# Side-chain swaps in a minibinder against a DUF2116 Zn-ribbon protein

The target was a DUF2116 family Zn-ribbon domain-containing protein from Clostridiaceae.

Target sequence: MNKIYYCVDCKRIVSNNERCCYCNGNYLKEIVQGSPVNVIGTKQKGKVLKVEEDKVKLIVIDEAKNKLIKEYKIEQLKKSFIEKNTPK

Starting binder sequence: MSIKEIKNFLDIFLNRFFKKLSKKNKEIIRDMYDDNIEEYGEDGIEIFLILLIELIKTGQNSKEYKATIKSDPELQKLFKKLKEYEKKILNQ

Predicted starting complex, target first:
Amino acid sequence: MNKIYYCVDCKRIVSNNERCCYCNGNYLKEIVQGSPVNVIGTKQKGKVLKVEEDKVKLIVIDEAKNKLIKEYKIEQLKKSFIEKNTPK
Amino acid sequence: MSIKEIKNFLDIFLNRFFKKLSKKNKEIIRDMYDDNIEEYGEDGIEIFLILLIELIKTGQNSKEYKATIKSDPELQKLFKKLKEYEKKILNQ
């Protein structure tokens, strides 16, 4: 099975569990199906649907509220975290 | 099409199909649902449904799940309905 990881320090995504090639951090966590990610340089976010070699299929919502499956390279993505609604 | 209808399917599916999953796997599915609702609101239900269907496709290669599905016509009917919803969501 193809696995991908994110660097805890910079949130960039890599294809091995050794070292982040972007920041040299060595604390990596596996990205599993359903993990939230952002498309770097955009406001587009999505959820990991399936990982294939160096490509990731995401389920995304576009500006027109369509749910789409789009394919991205891992270097186009970074791990995101869900913002919690503030209780009143 | 209805978010209320998808929510009802999730409840039935958890009670019938996921009753056989380990406690840990049930927690993972519950967390996926909660995370999508928190991030996307009502749109998160449809996103969760797409994620769930992919998880089921992966699980269908398991001997245990193949036997369970083969012996349960109501689960087979539910899976057919889920595939129809997947098409509707993605081909909207």
């Amino acid at each position: 099975m193809n696995k991908i990881y994110y660097c805890v320090d910079c949130k960039r995504i890599v294809s091995n569990n050794e070292r982040c090639c972007y920041c040299n951090g060595n604390y990596l966590k596996e990205i599993v199906q359903g993990s939230p990610v952002n498309v770097i340089g955009t406001k587009q976010k999505g959820k990991v649907l399936k990982v294939e070699e160096d490509k990731v299929k995401l389920i995304v919502i576009d500006e027109a509220k369509n749910k789409l499956i789009k394919e991205y390279k891992i270097e186009q993505l970074k791990k995101s975290f869900i913002e919690k609604n503030t209780p009143k | 099409m209805s978010i209320k209808e998808i929510k009802n399917f999730l409840d039935i599916f958890l009670n019938r199909f996921f009753k056989k999953l380990s406690k840990k796997n049930k927690e993972i599915i519950r967390d996926m649902y909660d995370d999508n609702i928190e991030e996307y609101g009502e749109d998160g239900i449809e996103i969760f449904l797409i994620l769930l269907i992919e998880l089921i496709k992966t699980g269908q290669n398991s001997k245990e799940y193949k036997a369970t599905i083969k012996s349960d016509p109501e689960l087979q009917k539910l899976f057919k309905k889920l595939k129809e919803y997947e098409k509707k969501i993605l081909n909207q």

Nothing was measured in a lab: every structure and outcome here was a computational prediction.

## 1. Glu38→Arg/Ile50→Tyr/Ile89→Lys

The binder mutant Glu38→Arg/Ile50→Tyr/Ile89→Lys ranked far worse than the start, which remained the running best. It could not be placed reliably on the target. Before the swaps, Ile50 had rested on target Leu49 and Ile59, Ile89 had leaned on target Lys67, and Glu38 had grazed the target's Ile82–Asn85 loop. New positive charges near lysines, or a bulky ring on the hydrophobic patch, could have been responsible.

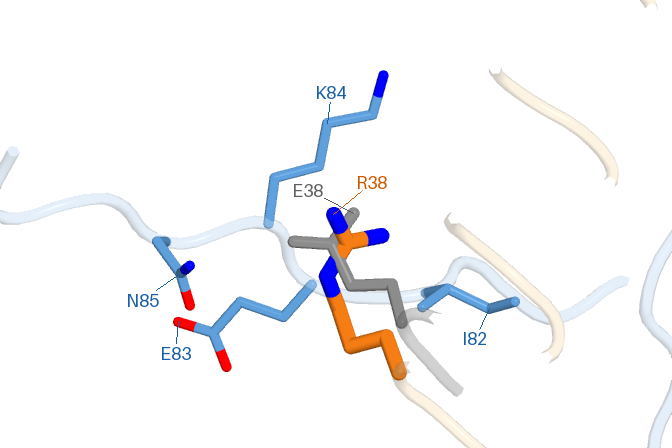
Glu38→Arg beside target Ile82, Glu83, Lys84 and Asn85, with the old side chain gray, the new one orange and target residues blue. The close-ups each come from a single predicted structure, whose polar contacts are dashed; some don't hold up in repeat predictions, and the text doesn't count them.

## 2. Ile47→Val/Leu51→Ile

Ile47→Val/Leu51→Ile was predicted to improve binding and became the running best. Both swaps lay in binder helix 3. Val47 kept the contacts with target Ile59 and Ile61. Ile51 stayed against target Gly34 and Lys47 but gave up Leu49, Ile59 and a backbone hydrogen bond to Gln33.

Elsewhere, binder Asp35 gained a salt bridge to target Lys84, and binder Thr58 a hydrogen bond to target Gln33. The reshaped hydrophobic pair may have let the binder settle more comfortably.

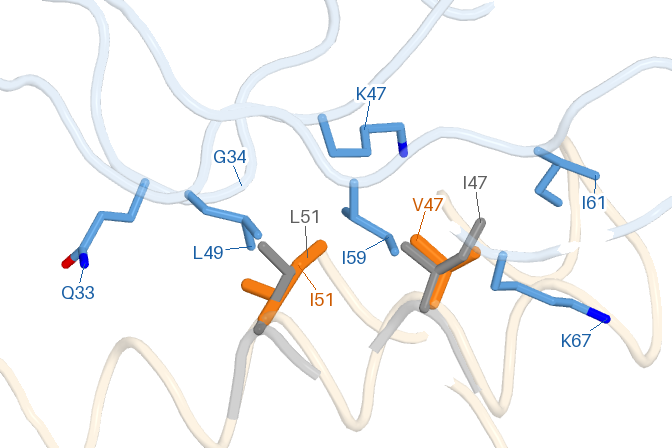
Ile47→Val/Leu51→Ile with target Gln33, Gly34, Lys47, Leu49, Ile59 and Ile61.

## 3. Leu10→Val/Glu38→Tyr/Leu55→Tyr

Leu10→Val/Glu38→Tyr/Leu55→Tyr gave a better predicted binder, and all three swaps were carried forward. Where Glu38 in helix 2 had only skimmed the target loop, Tyr38 lay against its Ile82, Glu83 and Lys84 and hydrogen-bonded to the Glu83 backbone. Position 55 loosened its contact with target Gln33, and position 10 had no lasting contact in either form. Binder Ile51 also reached target Ile59. The ring at 38 seemed the likeliest contributor, though it was not tested alone.

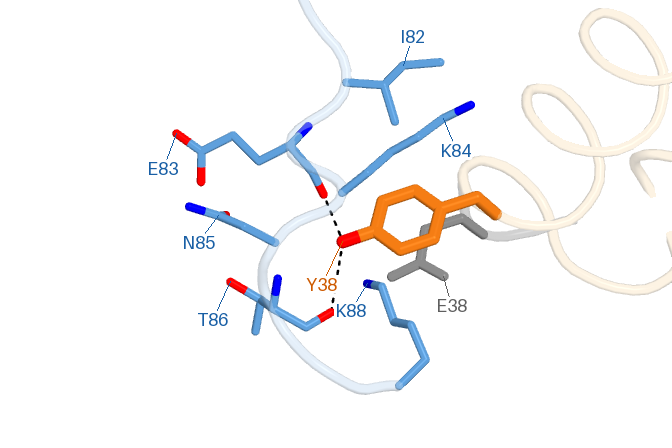
Glu38→Tyr beside target Ile82, Glu83, Lys84 and Asn85.

## 4. Met32→Gln/Asp35→Gly/Glu54→Asp

Met32→Gln/Asp35→Gly/Glu54→Asp was expected to hurt and was dropped. Gln32 gained contact with target Gly34, while Asp54 kept target Leu49 and added a hydrogen bond to Gln33 and a salt bridge to Lys50. However, Gly35 lost the salt bridge to target Lys84, and binder Tyr40 slipped off target Lys45. These losses, along with glycine's tendency to destabilize helices, may have outweighed the gains.

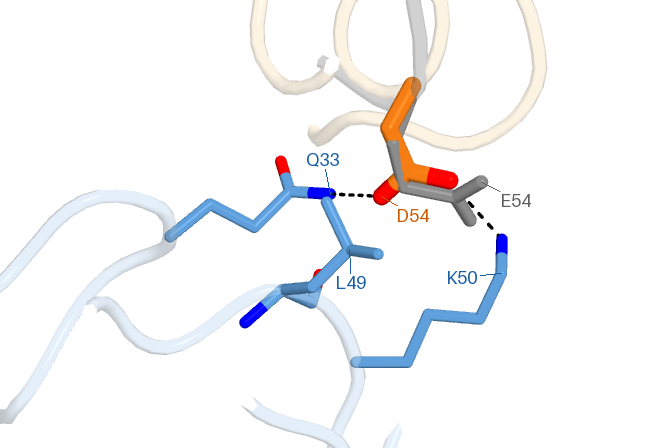
Glu54→Asp with target Gln33, Leu49 and Lys50.

## 5. Asn36→Tyr/Glu39→Asp/Tyr55→Met

Asn36→Tyr/Glu39→Asp/Tyr55→Met was computed to be favorable and took over as the running best. Asn36 had hydrogen-bonded to target Lys47; Tyr36 instead lay across target Lys47 and Gly34 and bonded to the Gly34 backbone. The shorter Asp39 preserved the salt bridges to target Lys45 and Lys47 and added a backbone hydrogen bond to Lys45. Met55 restored packing against target Gln33.

Binder Tyr40 and Val47 also made new contacts with target Lys47. Lysine offers a greasy stem as well as a charged tip, and engaging both plausibly helped.

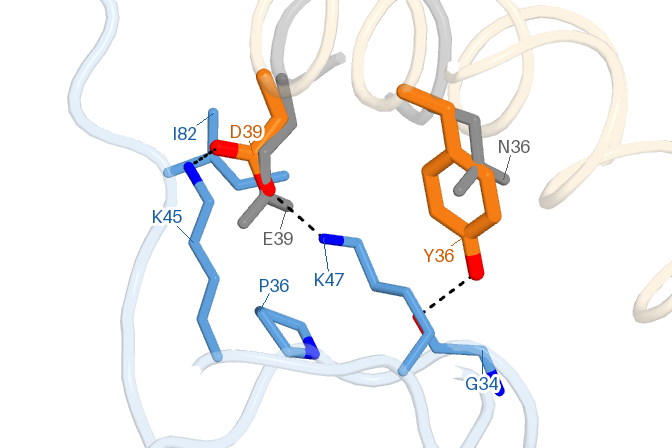
Asn36→Tyr/Glu39→Asp among target Gly34, Pro36, Lys45, Lys47 and Ile82.

## 6. Tyr36→Gln/Tyr38→Asp

With Tyr36→Gln/Tyr38→Asp, the ranking was essentially unchanged, and the running best stood. Gln36 left target Gly34 but touched and hydrogen-bonded to Lys47. Asp38 exchanged the ring's broad loop contact for a salt bridge to target Lys84. Suitable polar contacts could apparently stand in for both tyrosines.

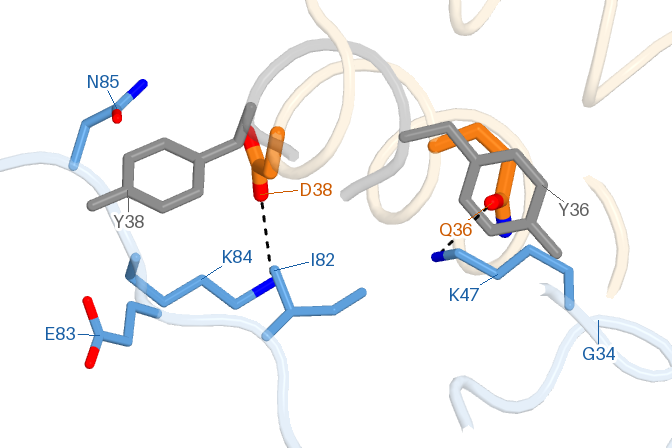
Tyr36→Gln/Tyr38→Asp with target Gly34, Lys47 and Ile82 through Asn85.

## 7. Tyr38→Glu/Asp39→Glu/Thr58→Ser

Tyr38→Glu/Asp39→Glu/Thr58→Ser made a much poorer predicted binder. Glu38 lost the tyrosine's hold on target Ile82, Glu83 and Lys84, and both new glutamates formed backbone hydrogen bonds to target Asn85. Ser58 lacked threonine's hydrogen bond to target Gln33. Although Glu39 kept its salt bridges, binder Tyr40, Val47 and Ile51 each lost an interaction with target Lys47, suggesting that extra negative charge could not replace a close fit.

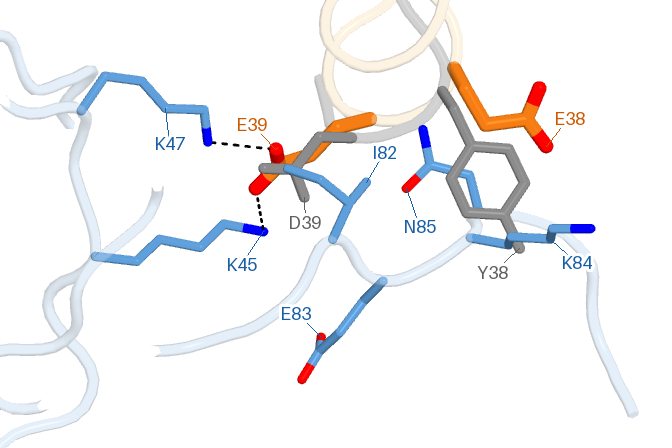
Tyr38→Glu/Asp39→Glu near target Lys45, Lys47 and Ile82 through Asn85.

## 8. Asp35→Glu/Val47→Leu/Leu90→Lys

Asp35→Glu/Val47→Leu/Leu90→Lys was predicted to impair binding severely. Position 35 switched its salt bridge from target Lys84 to Lys47. Leu47 still covered target Ile59 and Ile61 but touched Lys67 in place of Lys47. In helix 5, Lys90 abandoned leucine's hydrophobic contact with target Ile69. Even the two conservative swaps changed partners, so any of the three could have mattered.

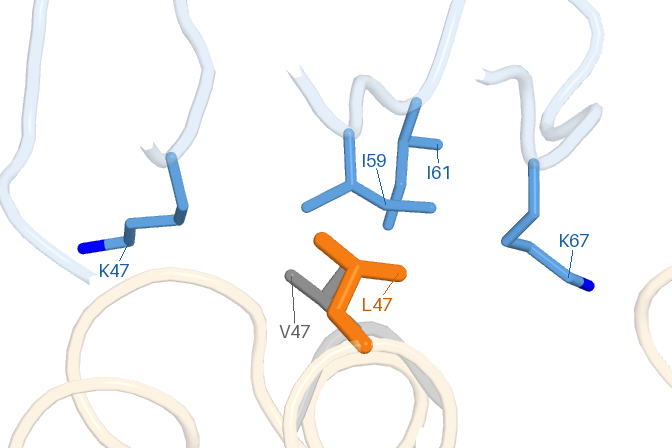
Val47→Leu with target Lys47, Ile59, Ile61 and Lys67.

## 9. Glu46→Leu/Glu54→Phe

The mutant Glu46→Leu/Glu54→Phe ranked far worse than the running best. No dependable model of its complex emerged. The two helix 3 glutamates had formed salt bridges, Glu46 with target Lys67 and Glu54 with target Lys50. Hydrophobic replacements could not supply those pairings, which may have helped to orient the helix.

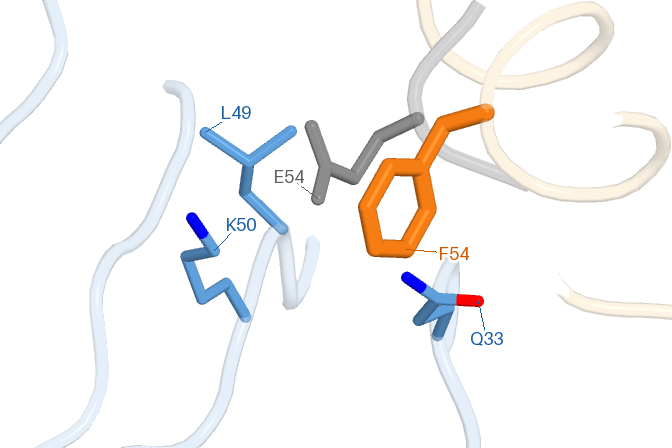
Glu54→Phe, laid onto the earlier design's pose, near target Gln33, Leu49 and Lys50.

## 10. Asp35→Phe/Asp39→Ala

Asp35→Phe/Asp39→Ala was computed to be strongly unfavorable, and the binder's position became uncertain. Asp35 had paired with target Lys84, and Asp39 with target Lys45 and Lys47, while both touched target Ile82. Removing the two carboxylates probably deprived helix 2 of much of its electrostatic attraction to this surface.

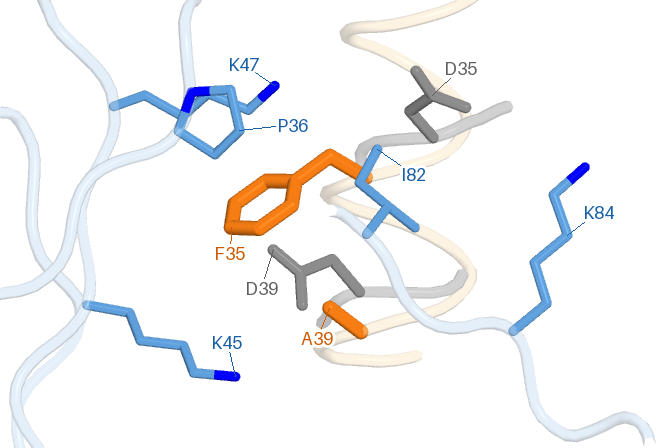
Asp35→Phe/Asp39→Ala with target Pro36, Lys45, Lys47, Ile82 and Lys84.

## 11. Tyr38→Arg/Asp39→Asn/Asp43→Gly

Together, Tyr38→Arg/Asp39→Asn/Asp43→Gly were expected to hurt badly. Without a trustworthy bound structure, only the old contacts offered clues. Asp43, in helix 3, had bridged target Lys65 and Lys67, much as Asp39 had bridged target Lys45 and Lys47. Neutralizing both while putting arginine near target Lys84 likely spoiled the charge match.

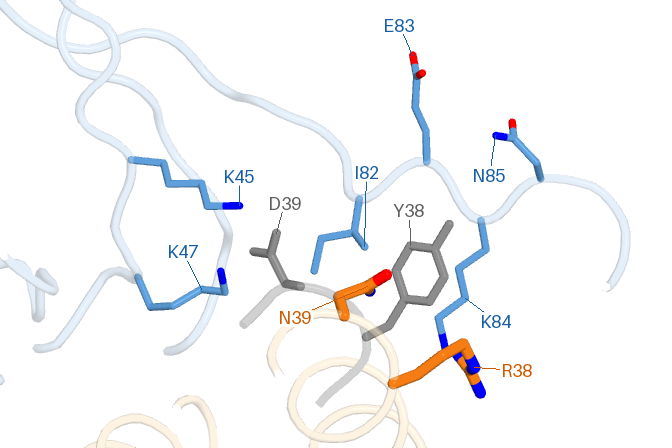
Tyr38→Arg/Asp39→Asn, superimposed on the earlier design's pose, with target Lys45, Lys47 and Ile82 through Asn85.

## 12. Asp34→Pro/Tyr40→Phe/Asp43→Leu

Asp34→Pro/Tyr40→Phe/Asp43→Leu produced a far poorer predicted binder. Phe40 still sat against target Lys45, Lys47 and Ile61 but, lacking a hydroxyl, made no hydrogen bond to Lys47. Leu43 traded the salt bridges to target Lys65 and Lys67 for packing against Ile61 and Lys65. Asp34 had hardly met the target, yet proline there could have strained helix 2. That possibility could not be separated from the lost polar contacts.

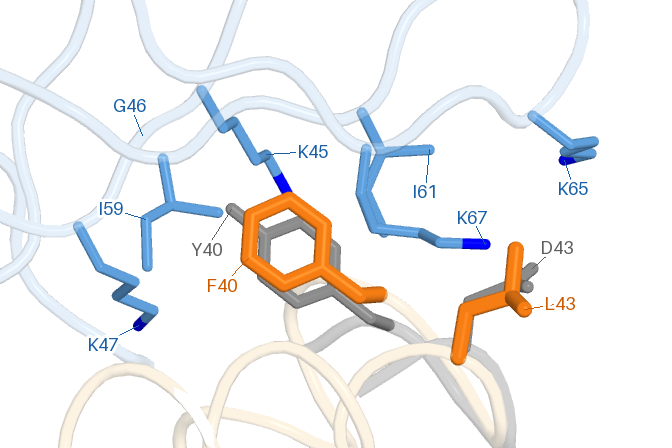
Tyr40→Phe/Asp43→Leu among target Lys45, Lys47, Ile61, Lys65 and Lys67.

## 13. Met32→Phe/Asp34→Asn/Asp43→Arg

After Met32→Phe/Asp34→Asn/Asp43→Arg, the design ranked much worse and found no convincing placement. Binder Met32 and Asp34 had made little or no contact, so suspicion fell on the charge reversal at 43. Arginine there would probably have repelled target Lys65 and Lys67, the aspartate's former partners.

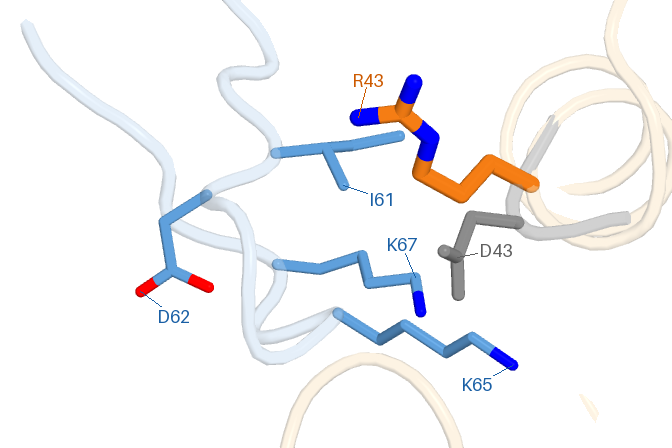
Asp43→Arg beside target Ile61, Asp62, Lys65 and Lys67.

## 14. Tyr38→Glu/Ile51→Leu

Tyr38→Glu/Ile51→Leu was predicted to impair binding greatly. Leu51 touched target Gly34, Lys47, Leu49 and Ile59 just as Ile51 had, so its contacts explained nothing, although its shape may have mattered. Glu38 merely brushed target Ile82 and Glu83. It kept neither tyrosine's packing nor its hydrogen bond, and lacked the salt bridge that may have compensated in the Asp38 mutant.

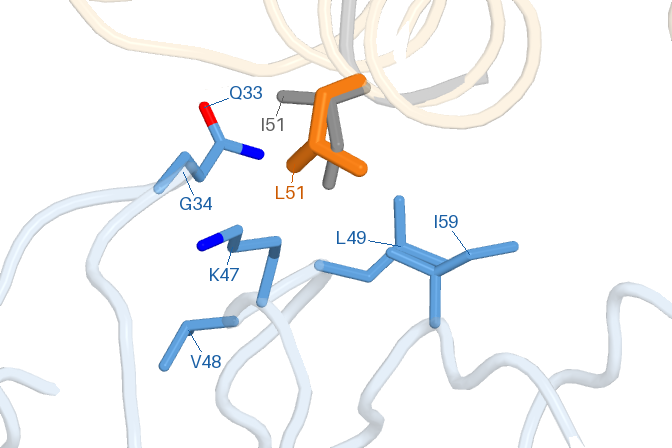
Ile51→Leu with target Gly34, Lys47, Leu49 and Ile59.

## 15. Asp35→Leu/Glu54→Gln/Ile89→Val

The combination Asp35→Leu/Glu54→Gln/Ile89→Val was computed to be highly unfavorable. How it would sit on the target was unresolved. The swaps removed the acidic partners of target Lys84 and Lys50 and shortened a side chain that had touched target Lys67. As in mutants 9 to 11, losing two salt-bridging acids at once was a plausible cause.

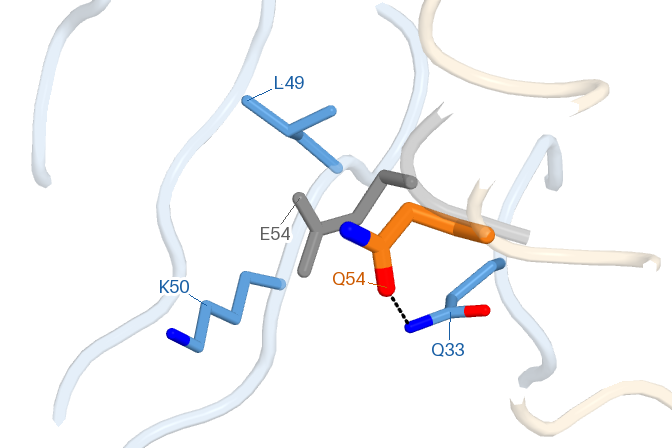
Glu54→Gln near target Gln33, Leu49 and Lys50.

## 16. Tyr38→Glu/Val47→Tyr

Tyr38→Glu/Val47→Tyr was expected to hurt a great deal. The binder shifted on the target. Valine had nestled among target Lys47, Ile59 and Ile61, whereas Tyr47 retained only Ile61, as though the ring were too large for the site. Glu38 formed a salt bridge to target Lys84, but binder Asp35 lost its own, and binder Tyr36 came away from target Gly34.

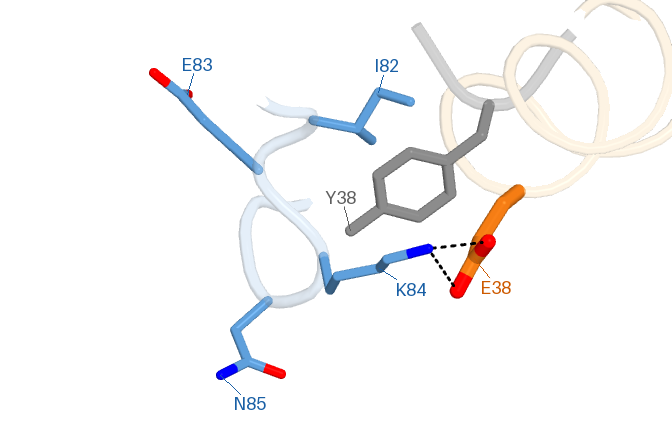
Tyr38→Glu beside target Ile82, Glu83, Lys84 and Asn85.

## 17. Tyr36→Asp/Asp43→Gln/Gln60→Asn

Tyr36→Asp/Asp43→Gln/Gln60→Asn left predicted binding about level and was not adopted. Asp36 replaced the tyrosine's contacts with a salt bridge to target Lys47. Gln43 lost aspartate's salt bridges but still lay against target Lys65 and Lys67, hydrogen-bonding to the latter. Binder loop position 60 stayed at the fringe. A neutral polar residue thus seemed tolerable at 43, at least with an acid added at 36.

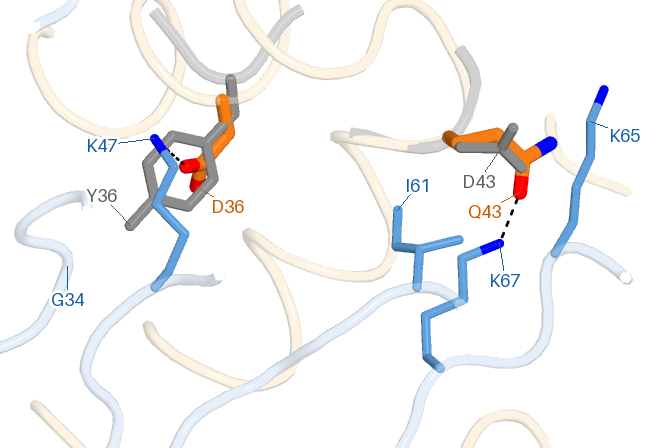
Tyr36→Asp/Asp43→Gln with target Gly34, Lys47, Ile61, Lys65 and Lys67.

## The resulting design and what the predictions favored

Mutant 5 was the overall best and a far better predicted binder than the start. It carried Leu10→Val/Asn36→Tyr/Glu38→Tyr/Glu39→Asp/Ile47→Val/Leu51→Ile/Leu55→Met.

Final binder sequence: MSIKEIKNFVDIFLNRFFKKLSKKNKEIIRDMYDDYIYDYGEDGIEVFLIILIEMIKTGQNSKEYKATIKSDPELQKLFKKLKEYEKKILNQ

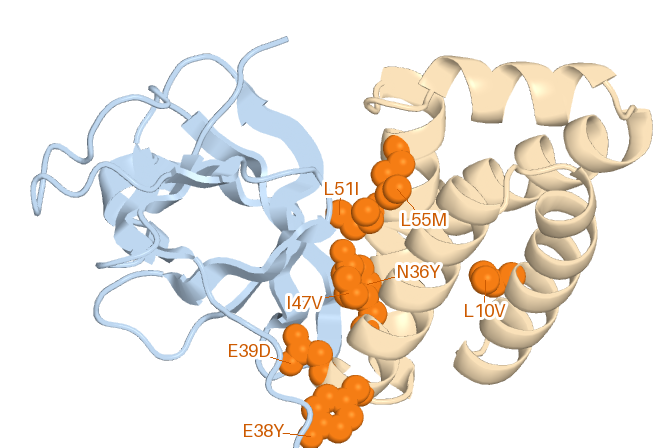
The final complex, with the target pale blue, the binder pale orange and side chains that differ from the start as orange spheres.

Because swaps always came in groups, the preferences at single positions were inferences. Overall, the predictions favored a compact hydrophobic center bordered by acids, presented mainly by binder helices 2 and 3. Binder Val47, Ile50 and Ile51 covered the target's strand residues Leu49, Ile59 and Ile61, with binder Ile89 and Leu90 extending the contact to target Lys67 and Ile69.

Around that center, the predictions favored carboxylates facing the target's lysines: binder Asp35 for Lys84, Asp39 for Lys45 and Lys47, Asp43 for Lys65 and Lys67, Glu46 for Lys67, and Glu54 for Lys50. Tyrosines at binder positions 36, 38 and 40 combined packing with hydrogen bonds, and binder Met55 and Thr58 held target Gln33. The binder pairs Gln36/Asp38 and Asp36/Gln43 were tolerated alternatives.

The predictions disfavored mutants that removed interface acids without compensation, brought positive charge near the target's lysines, or put glycine or proline into the contact helices. They also went against those with tyrosine at binder position 47 or 50, and every one that returned Tyr38 to glutamate.